Substitutions in a nanobody against a streptococcal DUF960 protein

The target was a DUF960 domain-containing protein from Streptococcus.

Target sequence: MRELYSLEKKWIKLMLKADFKGKKIITEQLSNAYVVSEEIARGFASIKLGTFTRIRYPFPERVPITMLVYIDDFKGYRPIEFLLHVVDGYVDELEIFDAAGFDIEDYSSIPLDNIKYQT

Starting nanobody, numbered sequentially rather than by an antibody scheme: QLQLVESGGGLVQAGGSLRLSCTASGSAYRMGWFRQGPGKEREFVASILIRYGNTYYVDSVKGRFTISRDNAKNTLYLQMNSLKSEDTAVYYCAAHVLGGTSGYGHWGKGTRVTVSS

Modelled complex:
Amino acid sequence: MRELYSLEKKWIKLMLKADFKGKKIITEQLSNAYVVSEEIARGFASIKLGTFTRIRYPFPERVPITMLVYIDDFKGYRPIEFLLHVVDGYVDELEIFDAAGFDIEDYSSIPLDNIKYQT
Amino acid sequence: QLQLVESGGGLVQAGGSLRLSCTASGSAYRMGWFRQGPGKEREFVASILIRYGNTYYVDSVKGRFTISRDNAKNTLYLQMNSLKSEDTAVYYCAAHVLGGTSGYGHWGKGTRVTVSS
């Protein structure tokens, strides 16, 4: 169990710029979040989250916010997707992958200057 | 466990068309087609976000291949037109299911496509 890294906090801060249902509750949960475990695989990153906040997210959406970070390189124009998973009313996972299925060689190198959101 | 079964592969002349199908035993966040040609690494071909309908294609197939889905049948399609010899490969259906294995965690066994000149 660890605190979030500064890069993980930066990603979350950018995701919370979006408007989405239940944002206030999710923001509170993420302000008290910690990392349970992580897995970096060829086609994804999974950062499992817990929170000390006891205020439950009351809506049914498993993924209330997705951040789409668009890149344009020799593999084409496509987003890197950041999904915030909510399970049983609590933030549970930040999942990151290339929408086309390519490997991400260095997550710290993802350019964060072309962002769109899905809610 | 989500099951994926591809069909529709075969031998076709260059310039011809073929439609691949993938029947899924359940629902997914996204589904896609990948291919592996002789002596090559597996590569992405096309994908579709099931809820939102967004599609993505590798540049080499844009304008020639179309991914689609029949929600009632839980079936994914790849329409392949204007086929070229470099499209020869085993084509795999893959699925990304939320709440399970992250990323594309479910794969079919593949269907072979051979494009003759």

Every structure was predicted, and every effect came from comparing modelled interfaces rather than from measurement.

The first mutant put phenylalanine in place of the binder's His96, which hydrogen-bonded to target Glu95 and lay against target Phe97. This left the predicted hold far looser than that of the starting design, which remained the running best. No reliable binding pose emerged. Phenylalanine offers a ring but no hydrogen-bond donor, so the link to Glu95 probably mattered.

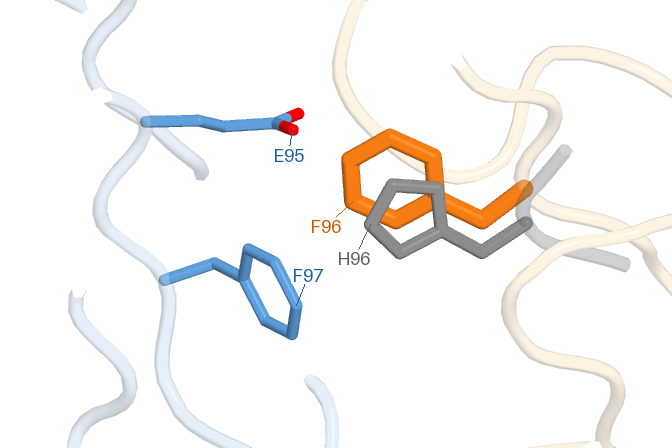
Phenylalanine (orange) in place of binder His96 (gray), with target Glu95 and Phe97 in blue. Here and below, any dashes link polar atoms that lie close in one sampled model; the discussion ignores those that don't recur across predictions.

Next came leucine in place of Gly103, whose backbone hydrogen-bonded to target Glu95. With it, the nanobody was expected to bind far worse than the running best. The complex could not be modelled with confidence, perhaps because a large branched side chain had no room so close to the target.

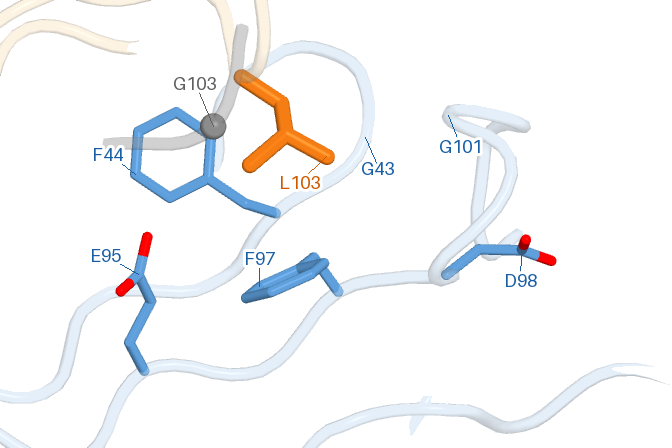
Leucine in place of Gly103, with target Phe44, Glu95 and Phe97.

A mutant with tyrosine in place of Gly99, which only grazed target Arg62 and His85, was built from the running best. It was predicted to be the weaker binder. Its placement was uncertain, and glycine's faint contacts did not explain the loss, though the loop may have needed its small size or flexibility.

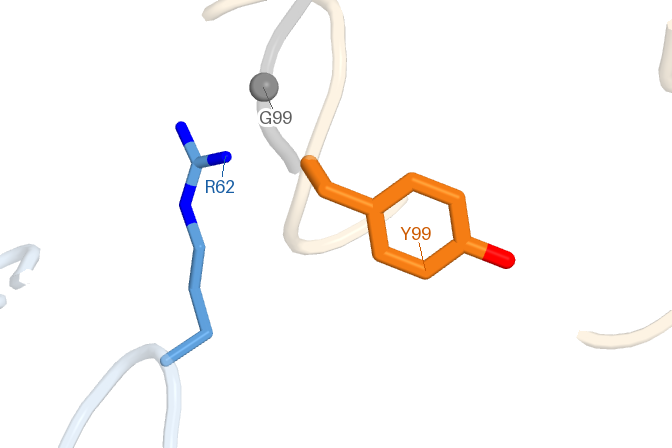
Tyrosine in place of Gly99, with target Arg62.

Glycine in place of Tyr56 removed a ring that rested on target Pro79 and Ala99. The modelled interaction was far weaker than that of the running best. No dependable pose was found, suggesting that the ring's cover of these nonpolar residues helped seat the nanobody.

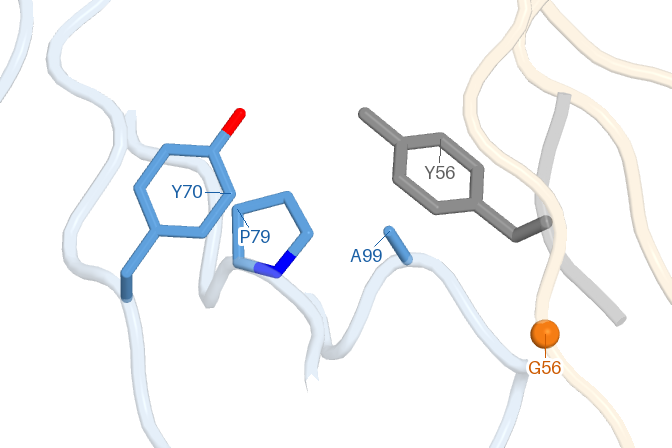
Glycine in place of Tyr56, with target Tyr70, Pro79 and Ala99.

Methionine was tried in place of Ser102, which touched target Phe44 and Glu95 and hydrogen-bonded to target Glu93. It left the predicted hold about as it was and was not kept. Methionine lay against target Phe44 and Ser46, while the serine's hydrogen bond and that from binder Gly103 to Glu95 disappeared. New packing may have roughly offset the lost polar contacts.

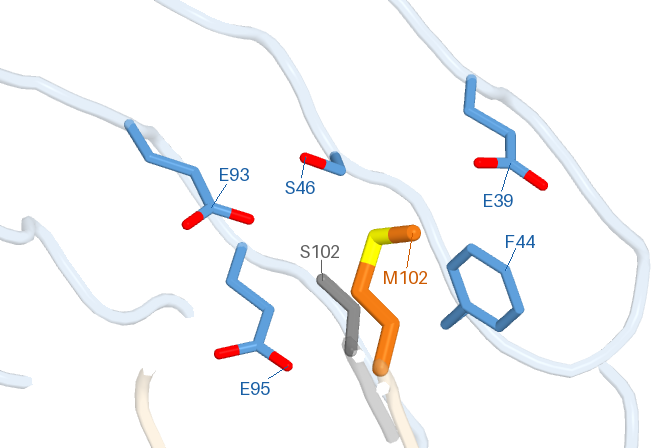
Methionine in place of Ser102, with target Phe44, Ser46, Glu93 and Glu95.

Alanine in place of Leu98 shortened a side chain that leaned on target His85. The predictions suggested far worse binding than for the running best. The pose was unresolved, and a lone methyl group was probably too small to fill the leucine's space.

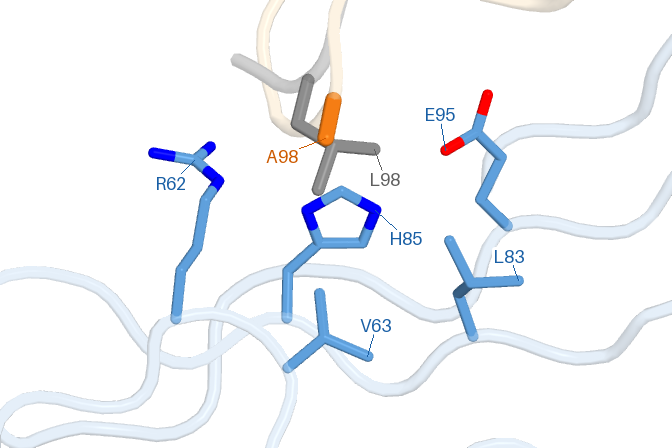
Alanine in place of Leu98, overlaid on the earlier design's pose, with target Arg62, Val63 and His85.

The next mutant carried asparagine in place of Leu49, which made only glancing contact with target Glu81. It was the stronger binder in the predictions and became the running best. Asparagine itself merely brushed target Glu81 and Gln118. However, binder Asn54 gained a hydrogen bond to Gln118 and binder Tyr104 gained one to the backbone of target Ala99, while binder Arg30 lost one to the backbone of target Asp98. The benefit may have been indirect, with a polar residue letting its neighbors settle against a polar patch.

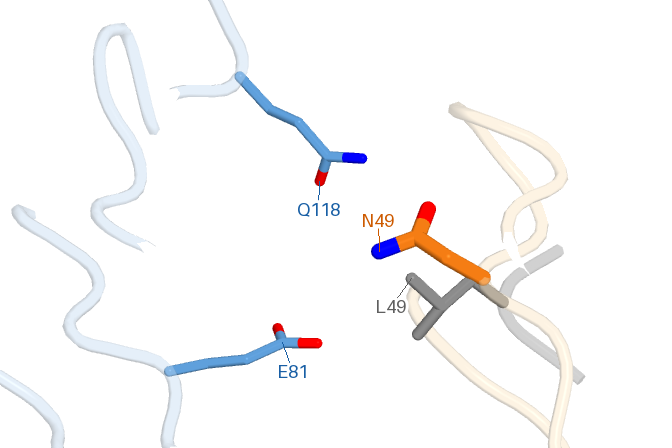
Asparagine in place of Leu49, with target Glu81 and Gln118.

With Asn49 retained, glutamate went in place of Ser102, which sat against target Phe44 and Glu95. The computed interaction was weaker than that of the running best. Glutamate scarcely reached Phe44, and binder Gly103 lost its backbone bond to Glu95. Methionine had lost that bond too at no net cost, so repulsion from target Glu93 and Glu95 or poorer packing seemed the likelier cause.

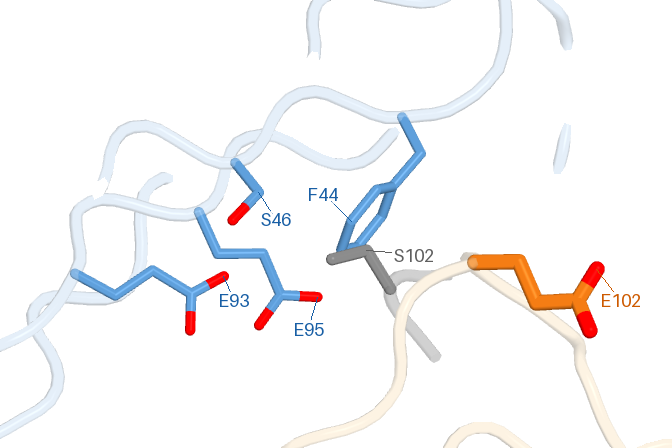
Glutamate in place of Ser102, with target Phe44, Glu93 and Glu95.

Tyrosine was put in place of Leu98, which by then contacted target Arg62, Val63 and His85. It left the predicted grip far looser than that of the running best. The ring met Arg62 and Val63 but no longer packed against His85, although binder Tyr56 gained contact with target Arg78. Together with the alanine result, this suggested a site fitted to leucine's size and shape.

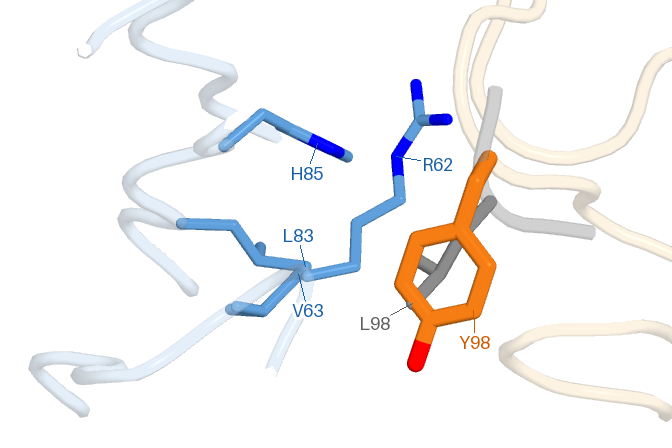
Tyrosine in place of Leu98, with target Arg62, Val63 and His85.

Threonine in place of His96 changed the residue that bonded to target Glu95 and rested on target Phe97. This nanobody was expected to bind far worse than the running best. Threonine still touched Phe97 but made no bond to Glu95. Histidine apparently combined a reach and a polarity that neither threonine nor phenylalanine could supply together.

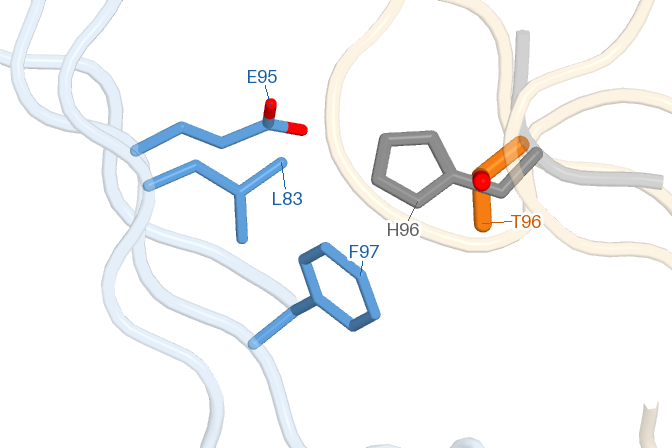
Threonine in place of His96, with target Leu83, Glu95 and Phe97.

Another mutant had leucine in place of Tyr29, which hydrogen-bonded to target Glu81 and packed against target Leu83. It was predicted to be a much weaker binder than the running best. Leucine lost the bond and hardly met Leu83, and binder Leu98 lost its packing against target His85. A shorter, branched side chain seemed unable to do either of the tyrosine's jobs.

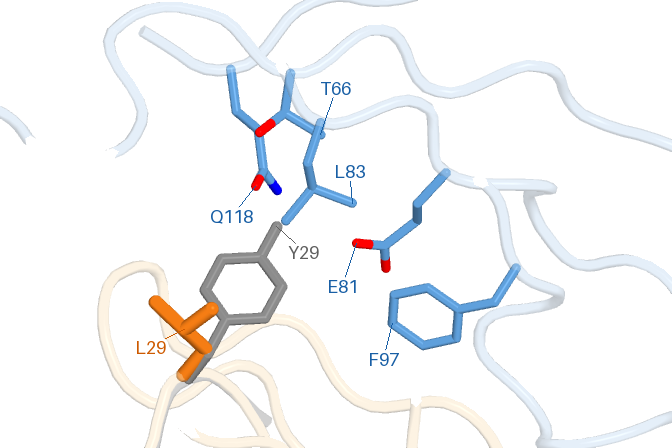
Leucine in place of Tyr29, with target Glu81 and Leu83.

Methionine was then tried in place of Tyr29, the same partner of target Glu81 and Leu83. The modelled interaction was weaker than that of the running best. Methionine preserved the Leu83 packing, which may explain why it cost less than leucine. The Glu81 bond was gone, however, as was the one between binder Asn54 and target Gln118, while binder Tyr56 picked up target Arg78.

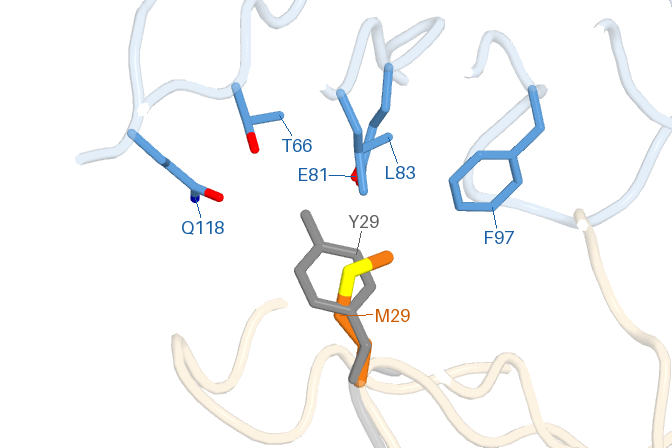
Methionine in place of Tyr29, with target Glu81, Leu83 and Gln118.

Phenylalanine in place of Tyr29 removed only the hydroxyl that bonded to target Glu81. It left the predicted hold looser than that of the running best. The ring stayed on target Leu83, and a new bond from binder Arg51 to the backbone of target Val63 did not make up the difference. The three substitutions at this position implied that both packing and the hydroxyl contributed.

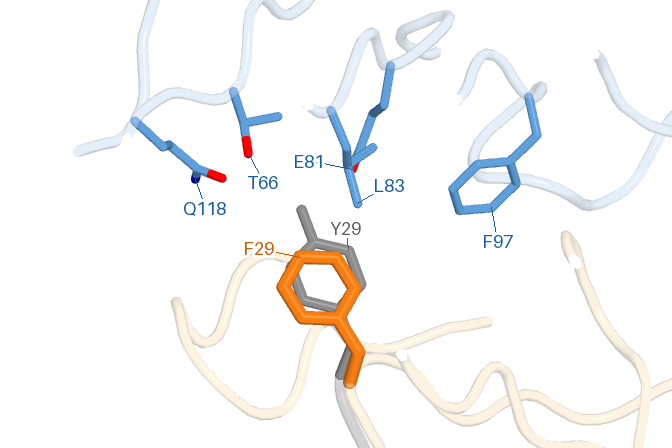
Phenylalanine in place of Tyr29, with target Thr66, Glu81 and Leu83.

Tyrosine went in place of Arg30, which formed a salt bridge with target Glu81 and lay against target Phe97 and Ala99. With it, the nanobody was expected to bind far better, and this mutant became the running best. Tyrosine hydrogen-bonded to Glu81 and packed against all three residues. Binder Tyr29, Tyr56 and Tyr104 gained packing against target Glu81, Arg78 and Ala99, respectively, while binder Leu98 lost its contact with target Arg62. A rigid ring probably suited this partly nonpolar surface better than a flexible charged chain, while its hydroxyl still satisfied the carboxylate.

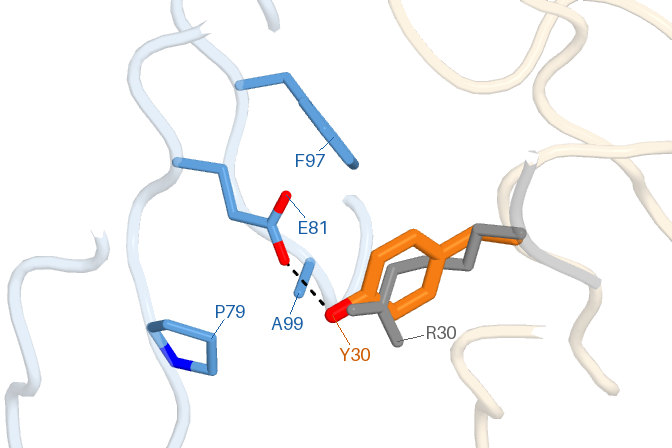
Tyrosine in place of Arg30, with target Glu81, Phe97 and Ala99.

From the design carrying Tyr30 and Asn49 came a mutant with glutamate in place of Ser47, which hydrogen-bonded to the backbone of target Ala99. It was by far the weaker binder of the two in the predictions. No trustworthy pose was obtained. Glutamate is longer and, when charged, cannot donate a hydrogen bond from its side chain, so it probably fitted poorly against the target's backbone.

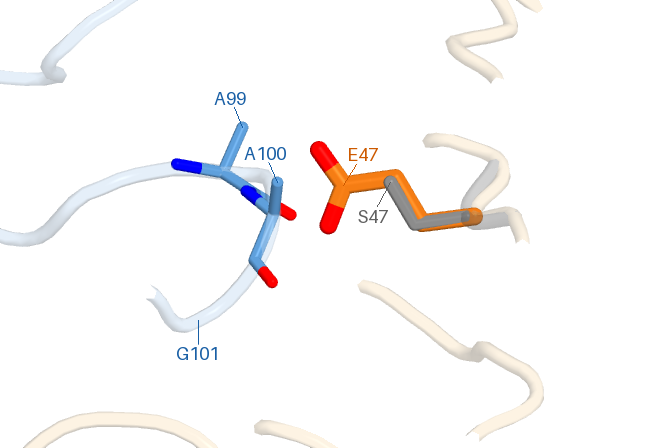
Glutamate in place of Ser47, overlaid on the earlier design's pose, with target Ala99, Ala100 and Gly101.

Alanine in place of Gly103 added a methyl group to a residue whose backbone bonded to target Glu95. The computed interaction was stronger, and the substitution joined the running best. Alanine gave up that bond and nestled against target Phe97. Binder Tyr29 gained a hydrogen bond to target Thr66 but lost packing against target Glu81, binder Leu98 regained target Arg62, and binder Ser102 let go of target Phe44 and Glu93. Given the earlier leucine result, there seemed to be room for a methyl group but little more.

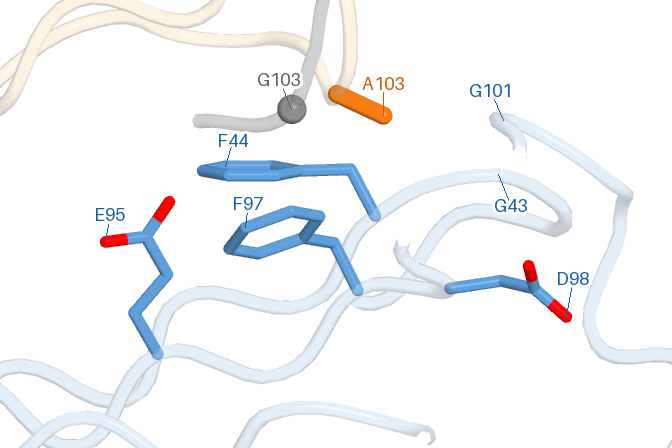
Alanine in place of Gly103, with target Phe44, Glu95 and Phe97.

Glutamate was put in place of Tyr56, which now hydrogen-bonded to target Tyr70 and packed against it and target Arg78 and Pro79. It left the predicted hold looser than that of the running best. Glutamate kept only the Pro79 contact. Binder Asn49 gained a bond to target Gln118, but binder Tyr29 lost its bond to target Glu81. As with glycine, losing the ring's broad surface was the likely cost.

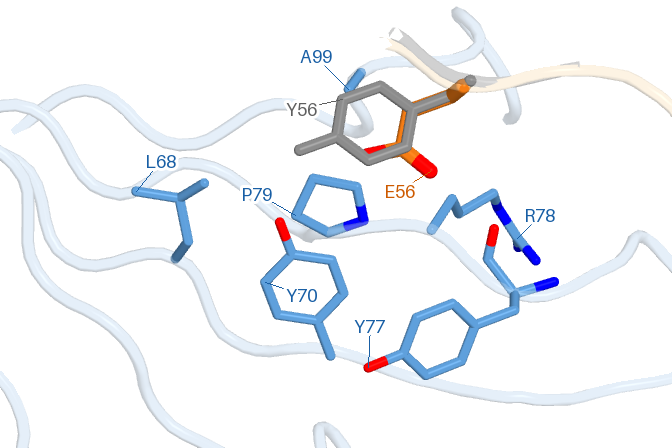
Glutamate in place of Tyr56, with target Tyr70, Arg78 and Pro79.

The best design overall carried tyrosine in place of Arg30, asparagine in place of Leu49 and alanine in place of Gly103. It was predicted to bind far better than the starting nanobody, with a confidently modelled interface.

Final sequence: QLQLVESGGGLVQAGGSLRLSCTASGSAYYMGWFRQGPGKEREFVASINIRYGNTYYVDSVKGRFTISRDNAKNTLYLQMNSLKSEDTAVYYCAAHVLGGTSAYGHWGKGTRVTVSS

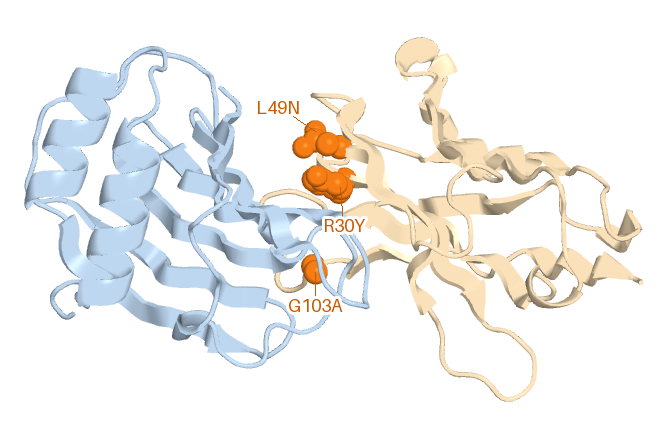
The final complex, with the target in pale blue, the binder in pale orange and the side chains that differ from the start as orange spheres.

Against this target, the predictions favored binder rings that both packed and hydrogen-bonded. These were Tyr29 and Tyr30 around target Glu81 and Phe97, Tyr56 at target Tyr70, Arg78 and Pro79, and His96 between target Glu95 and Phe97. Elsewhere in the binder, they favored leucine at 98 against target Arg62, Val63 and His85, a small polar serine at 47, asparagine over leucine at 49, and alanine at 103. Binder Phe44, Tyr52, Asn54 and Tyr104 also made contacts but were never varied.

The predictions disfavored removing the hydrogen-bonding group at binder position 29 or 96, removing the ring at 56, shrinking or enlarging Leu98, and adding a bulky side chain at 99 or 103. Position 102 tolerated methionine, but glutamate weakened predicted binding there, as it did at 47 and 56.